The binder covers a surface of helices, strands and loops, mixing aromatic and acidic side chains, on an Activator of Hsp90 ATPase homologue 1/2-like C-terminal domain-containing protein from Microbacteriaceae.

Target: MSDVATTHIATASLTVNAGPDQVWRALTDPDLVKDYFFGTTVTSDWQVGSTVTYAGEWDGQPYEDRGVVVEADPPLLLITTFFSPASGKADVPENHQRVTYRIQPIDGGCRVSVEQDNNDSEDAAERSSSSWMTILEGLATVAPSA

Starting 92-residue minibinder: QKKYSAREFAKEFLKFQKRLQKEFRRELEGGGGDPEKPGEPSEDELKEMLEKIFEKLFPKEFDPDDIELKEYFKRRARAFFQWLIYRYRASQ

Co-folded model of the target and the binder:
């Protein structure tokens, strides 16, 4: 708590029975992402400064969320920005979120964590945390075969 | 008895996602089951809707007595349904 703007951060983490390179592929390979991220198609070359897009369909209508790769240190760290036009907010930096994926090697696998900042409220952050936990559970099922 | 690979699960879950989207849209167009209040279901109605749809659409390919698999499928179905609701509300 401070005199800086309040930021509400979604967080999720779990242990995955897969190596760091396998987890990295599960985060970045469009075919693997589609398997655990509800059919979402991710597109990026994962170079710092490049766009990343997340495409899918709602009610037969396409949608596309987007971001920019801020940091990519395979297989340990991936940071992107994120913006969804569905939020109804203007697409300006103040309305972007930062999503941080950390992959920590441990005995027998990895601990994988996600943080997503700049949520509208504590309740929004909690809902996002629950969704991220489900996404990570899905990643954990596909990563060992990556 | 039968084991399911991650890819087999994903394939069946994607089929379920498509069916769930269709049933969700059908319920919304029908006014959420109350002809006097068309268009906007309550949170309790959404919860009931998901439970009905889940029981109807749980894949025949999966053993219904495999409790761990069924509970995992339910968790993913709830997360996807919350995503559907979010997109629906954003489109209004």
């Amino acid at each position: 708590m401070s005199d800086v703007a309040t930021t509400h951060i979604a967080t999720a983490s779990l242990t995955v029975n897969a190596g760091p390179d396998q987890v990295w592929r599960a985060l970045t390979d469009p075919d693997l992402v589609k398997d655990y991220f509800f059919g979402t198609t991710v597109t990026s070359d994962w170079q710092v400064g490049s766009t990343v897009t997340y495409a899918g369909e709602w009610d037969g209508q396409p949608y596309e969320d987007r971001g920019v790769v801020v940091e990519a240190d395979p297989p340990l760290l991936l940071i992107t920005t994120f913006f969804s036009p569905a939020s109804g907010k203007a697409d300006v930096p103040e309305n972007h979120q930062r999503v941080t994926y950390r992959i920590q090697p441990i005995d027998g696998g990895c601990r994988v964590s996600v943080e997503q900042d700049n949520n509208d409220s504590e309740d929004a952050a909690e809902r996002s945390s629950s969704s991220w936990m489900t996404i990570l559970e899905g990643l954990a099922t596909v990563a060992p075969s990556a | 008895q039968k084991k399911y690979s991650a890819r087999e699960f994903a394939k069946e879950f994607l089929k379920f996602q498509k069916r769930l989207q269709k049933e969700f849209r059908r319920e919304l167009e029908g006014g959420g089951g109350d002809p006097e209040k068309p268009g906007e279901p309550s949170e309790d109605e959404l919860k009931e809707m998901l439970e009905k749809i889940f029981e109807k659409l749980f894949p025949k390919e999966f053993d219904p007595d495999d409790i761990e698999l069924k509970e995992y499928f339910k968790r993913r179905a709830r997360a996807f349904f919350q995503w559907l609701i979010y997109r629906y509300r954003a489109s209004q």

All structures and effects here come from computation, with none measured by experiment. Each mutant is made from, and compared with, the best design so far, called the incumbent. Substitutions always refer to the binder.

Problem: What does R7M/R76Q/F80Q, spanning helices 1 and 3, do to the starting design?

Solution: Computed binding goes down sharply, and the mutant cannot be reliably placed. Originally, R7 forms a salt bridge with target D35, R76 hydrogen-bonds to the backbone of target Y36 and T134, and F80 rests against target F38. Removing two charges and an aromatic ring together leaves the individual costs unknown.

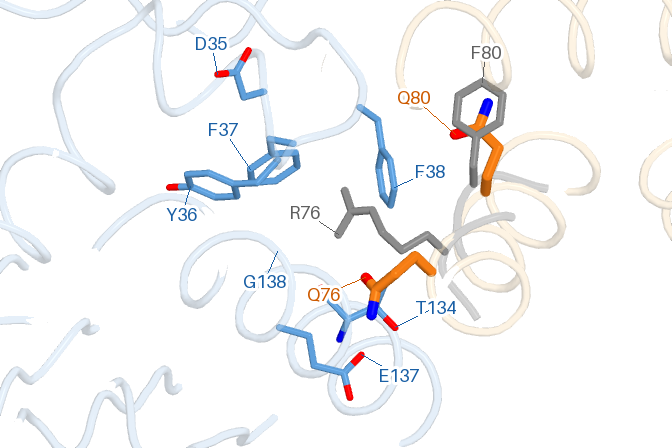
R76Q/F80Q overlaid on the earlier pose near target Y36, F38 and T134, with old side chains gray, new ones orange and target residues blue. Here and below, any dashes link polar atoms that lie close in one sampled model; only those that persist from model to model count as bonds in the text.

Problem: How does A6W/Q21N/Y72F compare?

Solution: It underperforms in silico, and its position on the target is uncertain. Tryptophan may crowd target T141 and V142, where A6 fits, while asparagine may be too short for Q21's hydrogen bond to the target D59 backbone. Y72 makes only marginal contact to begin with.

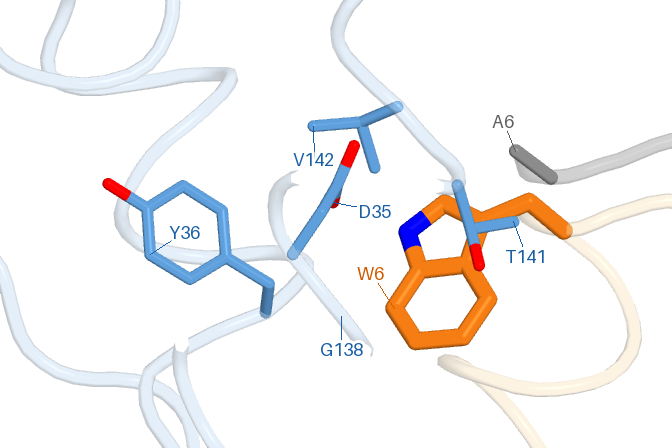
A6W beside target T141 and V142.

Problem: What follows from A10L/Q82P/W83M?

Solution: Predicted affinity is much higher, making this the incumbent. Where A10 touches target D35, leucine reaches target Y36, G138 and T141. M83 trades tryptophan's hydrogen bond to target Y63 for contact with target F38, and position 82 still only grazes target S131. Binder K11 also gains a salt bridge to target D35. Better nonpolar packing is a plausible cause, though no substitution is tested alone.

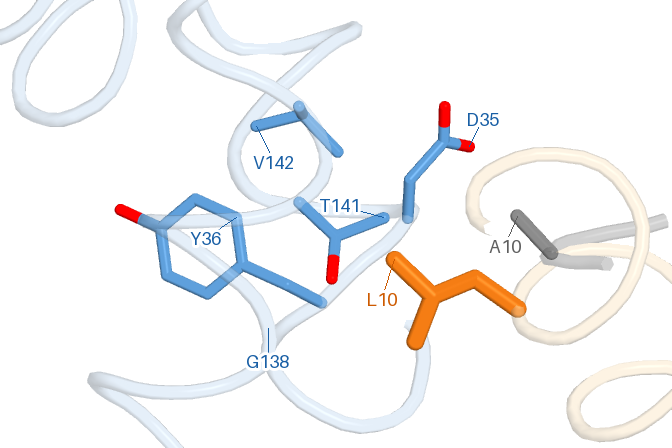
A10L among target D35, Y36, G138 and T141.

Problem: How does K11N/Q21M/R75N fare?

Solution: The mutant underperforms badly in silico and yields no dependable pose. Its side chains cannot reproduce the salt bridges from K11 to target D35 and from R75 to target E137, or Q21's hydrogen bond to the target E57 backbone. These polar links may matter collectively.

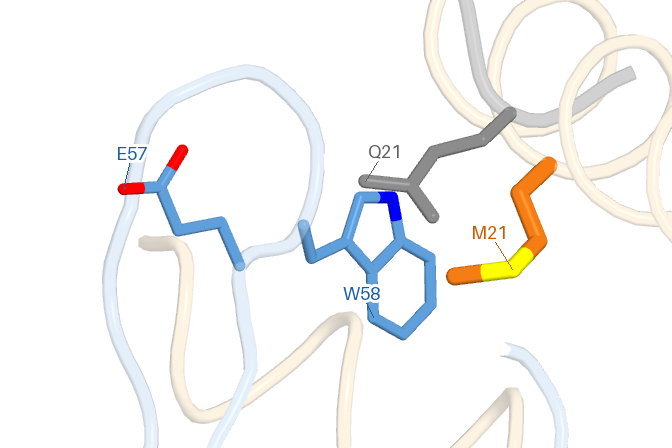
Q21M near target E57 and W58.

Problem: What is the effect of F80Y, in helix 3?

Solution: Computed binding goes up, and Y80 is carried forward. Either ring lies against target F38. The added hydroxyl shows no new hydrogen bond to the target, and binder Q21 loses its bond to target E57, so the contacts leave the gain unexplained.

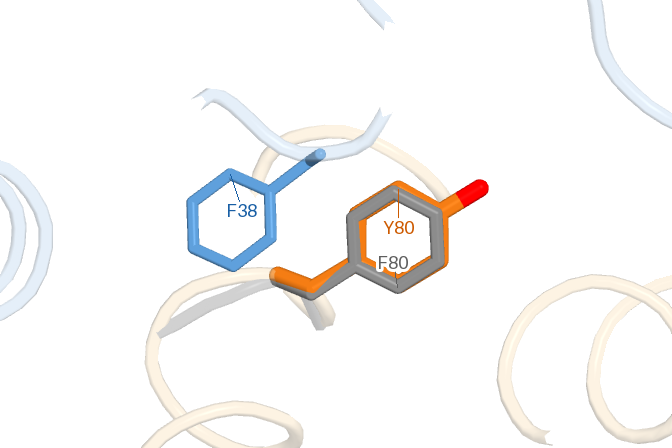
F80Y beside target F38.

Problem: What happens with A6K/F9M/Y86M?

Solution: This mutant outperforms the incumbent in silico and replaces it. K6 only brushes target T141, and position 9 has no stable target contact either way. M86 gives up tyrosine's hydrogen bonds to target S84 and S87 but stays against target A86. Meanwhile, binder R7 gains contact with target T141, and binder R87 with target A86. Those gains may compensate, but the credit cannot be divided.

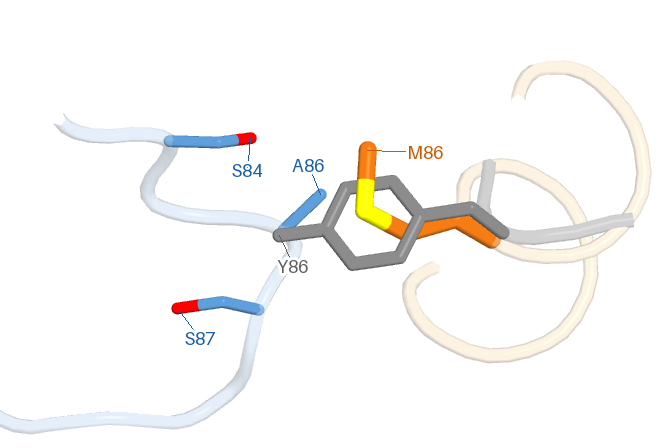
Y86M near target S84, A86 and S87.

Problem: What does L10P, in helix 1, do?

Solution: Predicted affinity is far lower. Leucine nestles against target D35, Y36 and T141, whereas proline scarcely reaches D35 and T141. Proline also lacks the backbone NH that a helix uses for hydrogen bonding. Local distortion could explain why binder R7, L14 and F24 lose contacts too.

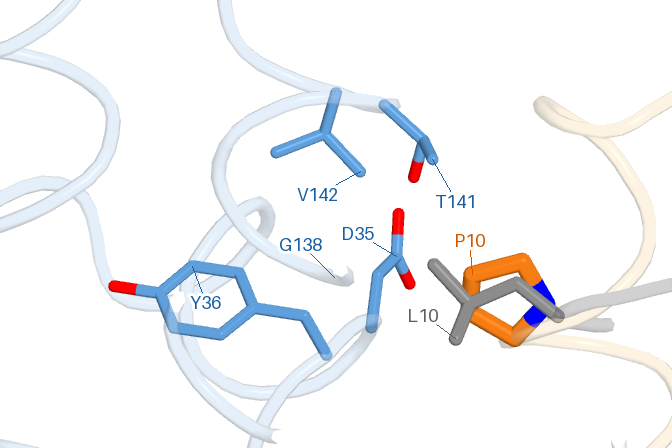
L10P among target D35, Y36 and T141.

Problem: How does R7Y/L14V/L84A perform?

Solution: Computed binding goes down. Y7 replaces the salt bridge to target D35 with a hydrogen bond. The shorter V14 still touches D35 but loses target F38. A84 remains against target W58, although binder F24 loses that ring. Thinner coverage of the two aromatics may be the cost.

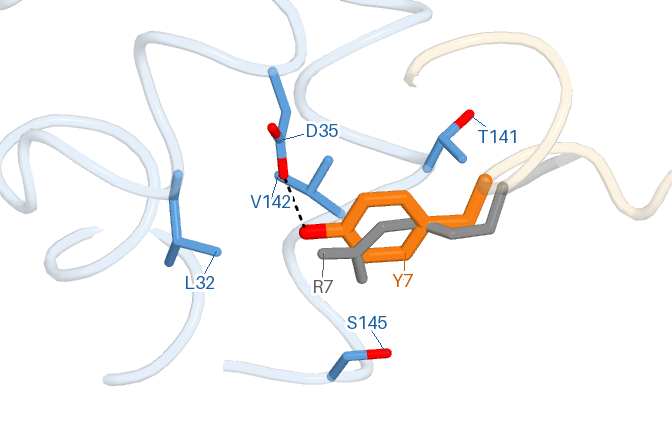
R7Y near target D35, T141 and V142.

Problem: What about R7Y alone?

Solution: Predicted affinity is essentially unchanged, and the incumbent stays. Tyrosine hydrogen-bonds to target D35 and, like arginine, lies against target T141 and V142, so a charge seems optional here. This points to L14V, L84A or the combination as the source of the previous loss.

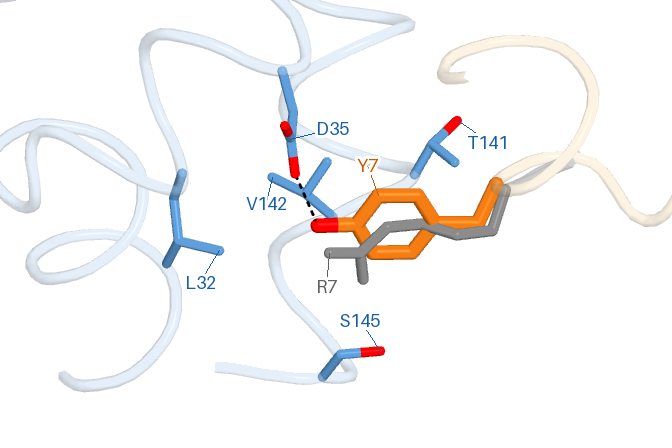
R7Y beside target D35, T141 and V142.

Problem: What comes of L14E/R75L/A90I?

Solution: In silico, it underperforms by a wide margin. E14 loses target F38 and puts a negative charge beside target D35, while L75 forfeits the salt bridge to target E137. I90 adds contact with target P85, but the poorer match to the two acidic residues probably outweighs it.

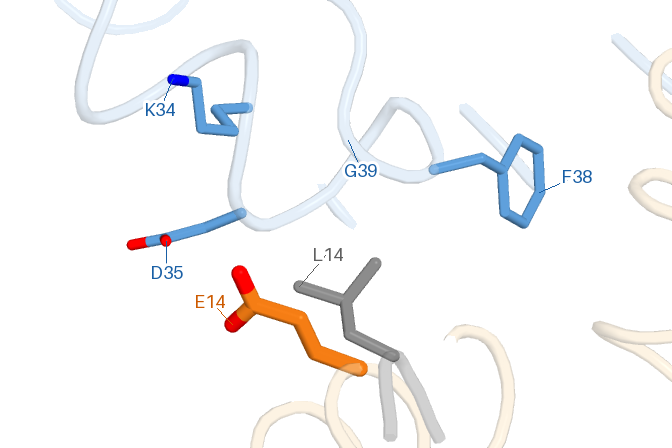
L14E near target D35 and F38.

Problem: How does K11E/A79G/Y80K compare?

Solution: Computed binding goes down steeply. K11 only skims target D35 in the incumbent, and E11 makes no lasting contact. G79 forms a backbone hydrogen bond to target S131 but loses alanine's packing against target F38, S131 and T134. K80 still touches F38, without a ring. A poorer enclosure for F38 and a glycine-loosened helix are both possible causes.

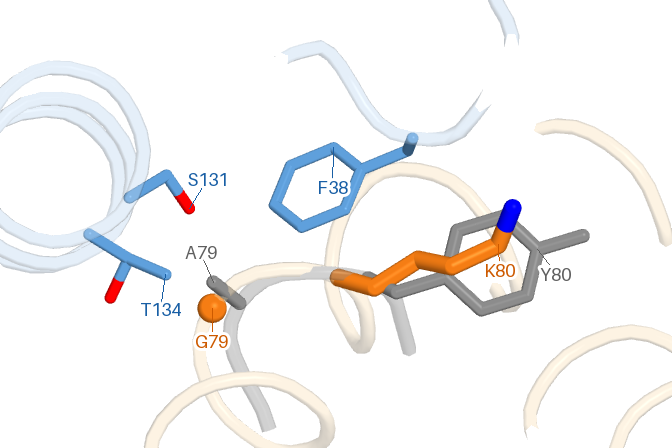
A79G/Y80K near target F38, S131 and T134.

Problem: What does Y88W, in helix 3, change?

Solution: Computed binding holds about level, so Y88 stays. Either aromatic leans on target W58, and the larger ring finds no additional partner. Elsewhere, binder R25 gains a hydrogen bond to the target D59 backbone, while binder F24 and R87 each lose a contact.

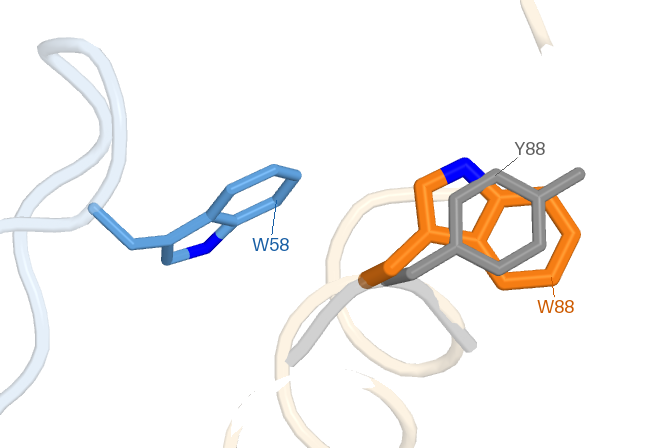
Y88W beside target W58.

Problem: And L10K/M83V/Y88W?

Solution: Predicted affinity is much lower, with no trustworthy pose. Since Y88W alone is neutral, suspicion falls on the other two substitutions. Lysine brings a charge into leucine's niche by target Y36 and T141, and valine may be too short to reach target F38 as methionine does.

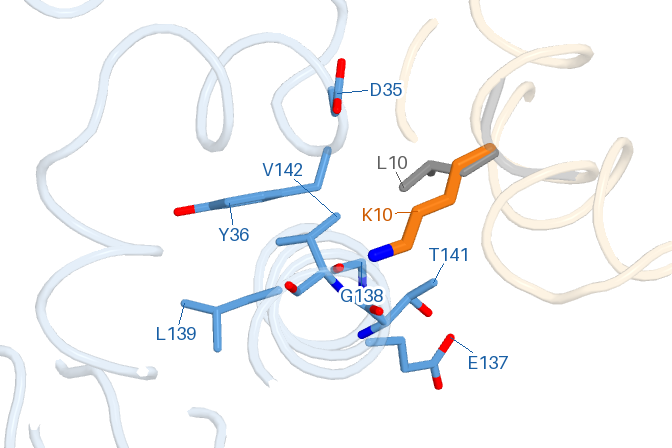
L10K overlaid on the earlier pose among target D35, Y36 and T141.

Problem: What results from K6N/F13W/F24A?

Solution: The mutant underperforms in silico. N6 settles against target T141 and W13 keeps contact with target F38, but A24 no longer reaches target W58. Binder R7 also loses its salt bridge to target D35. The missing ring at 24 or a shift in helix 1 could be responsible.

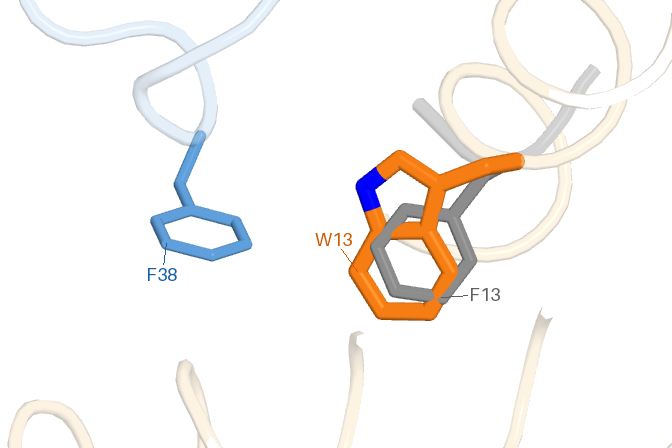
F13W beside target F38.

Problem: How does L10V/Q21E/M83E fare?

Solution: Predicted affinity is lower. V10 keeps target D35 and T141 but falls short of target Y36. E21 loses glutamine's contact with target W58 and its hydrogen bond to the target D59 backbone. E83 leaves target F38 and hydrogen-bonds to target Y63, close to the like charge of target D65. Lost packing and repulsion probably both contribute.

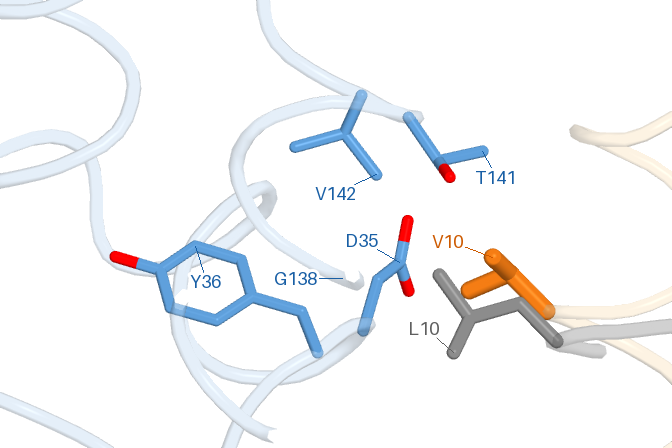
L10V among target D35, Y36 and T141.

Problem: What is the effect of Q17M/R75L/R87M?

Solution: Computed binding goes down greatly, and no convincing pose emerges. In the incumbent, Q17 hydrogen-bonds to the target F38 backbone and R75 pairs with target E137. R87 pairs with target D65, hydrogen-bonds to target S84 and lies against target W58, Y63 and A86. Nonpolar replacements might preserve some packing, but they cannot supply those polar bonds.

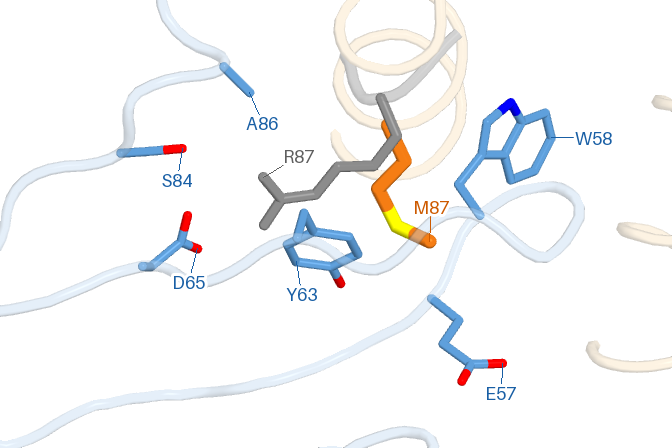
R87M near target W58, Y63, D65, S84 and A86.

The best design overall carries A6K/F9M/A10L/F80Y/Q82P/W83M/Y86M. Its interface is confidently modelled, and its predicted affinity is far higher than the starting design's.

Final sequence: QKKYSKREMLKEFLKFQKRLQKEFRRELEGGGGDPEKPGEPSEDELKEMLEKIFEKLFPKEFDPDDIELKEYFKRRARAYFPMLIMRYRASQ

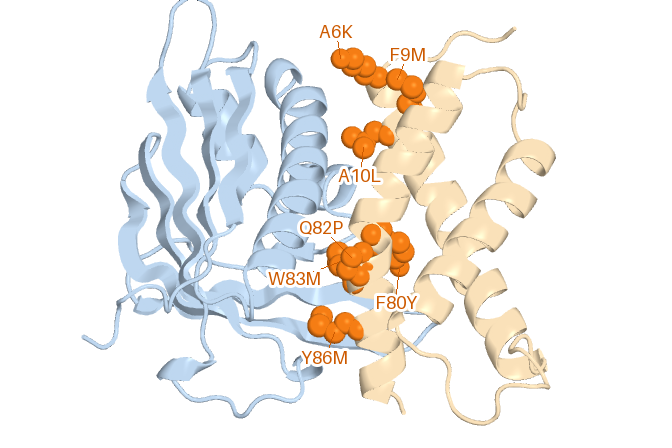
The final complex, with the target pale blue, the binder pale orange and side chains that differ from the start as orange spheres.

The predictions favor a binder that covers the target's aromatic residues with helices 1 and 3. Target F38 is surrounded by binder F13, L14, A79, Y80 and M83, with tyrosine preferred to phenylalanine at 80. Target W58 is met by binder F24, L84 and either tyrosine or tryptophan at 88. At binder position 10, leucine appears best suited to the niche by target Y36 and T141.

Around this packing, the favored designs keep binder R25, R75 and R87 opposite target D59, E137 and D65, respectively, and use binder Q17, Q21 and R76 to hydrogen-bond to the target backbone. Position 7 accepts arginine or tyrosine against target D35.

The predictions disfavor proline at 10 most directly. Evidence from combined substitutions also argues against shrinking the nonpolar contacts, placing acidic side chains near target D35 or D65, and removing several salt bridges or hydrogen bonds to these acidic and backbone sites at once.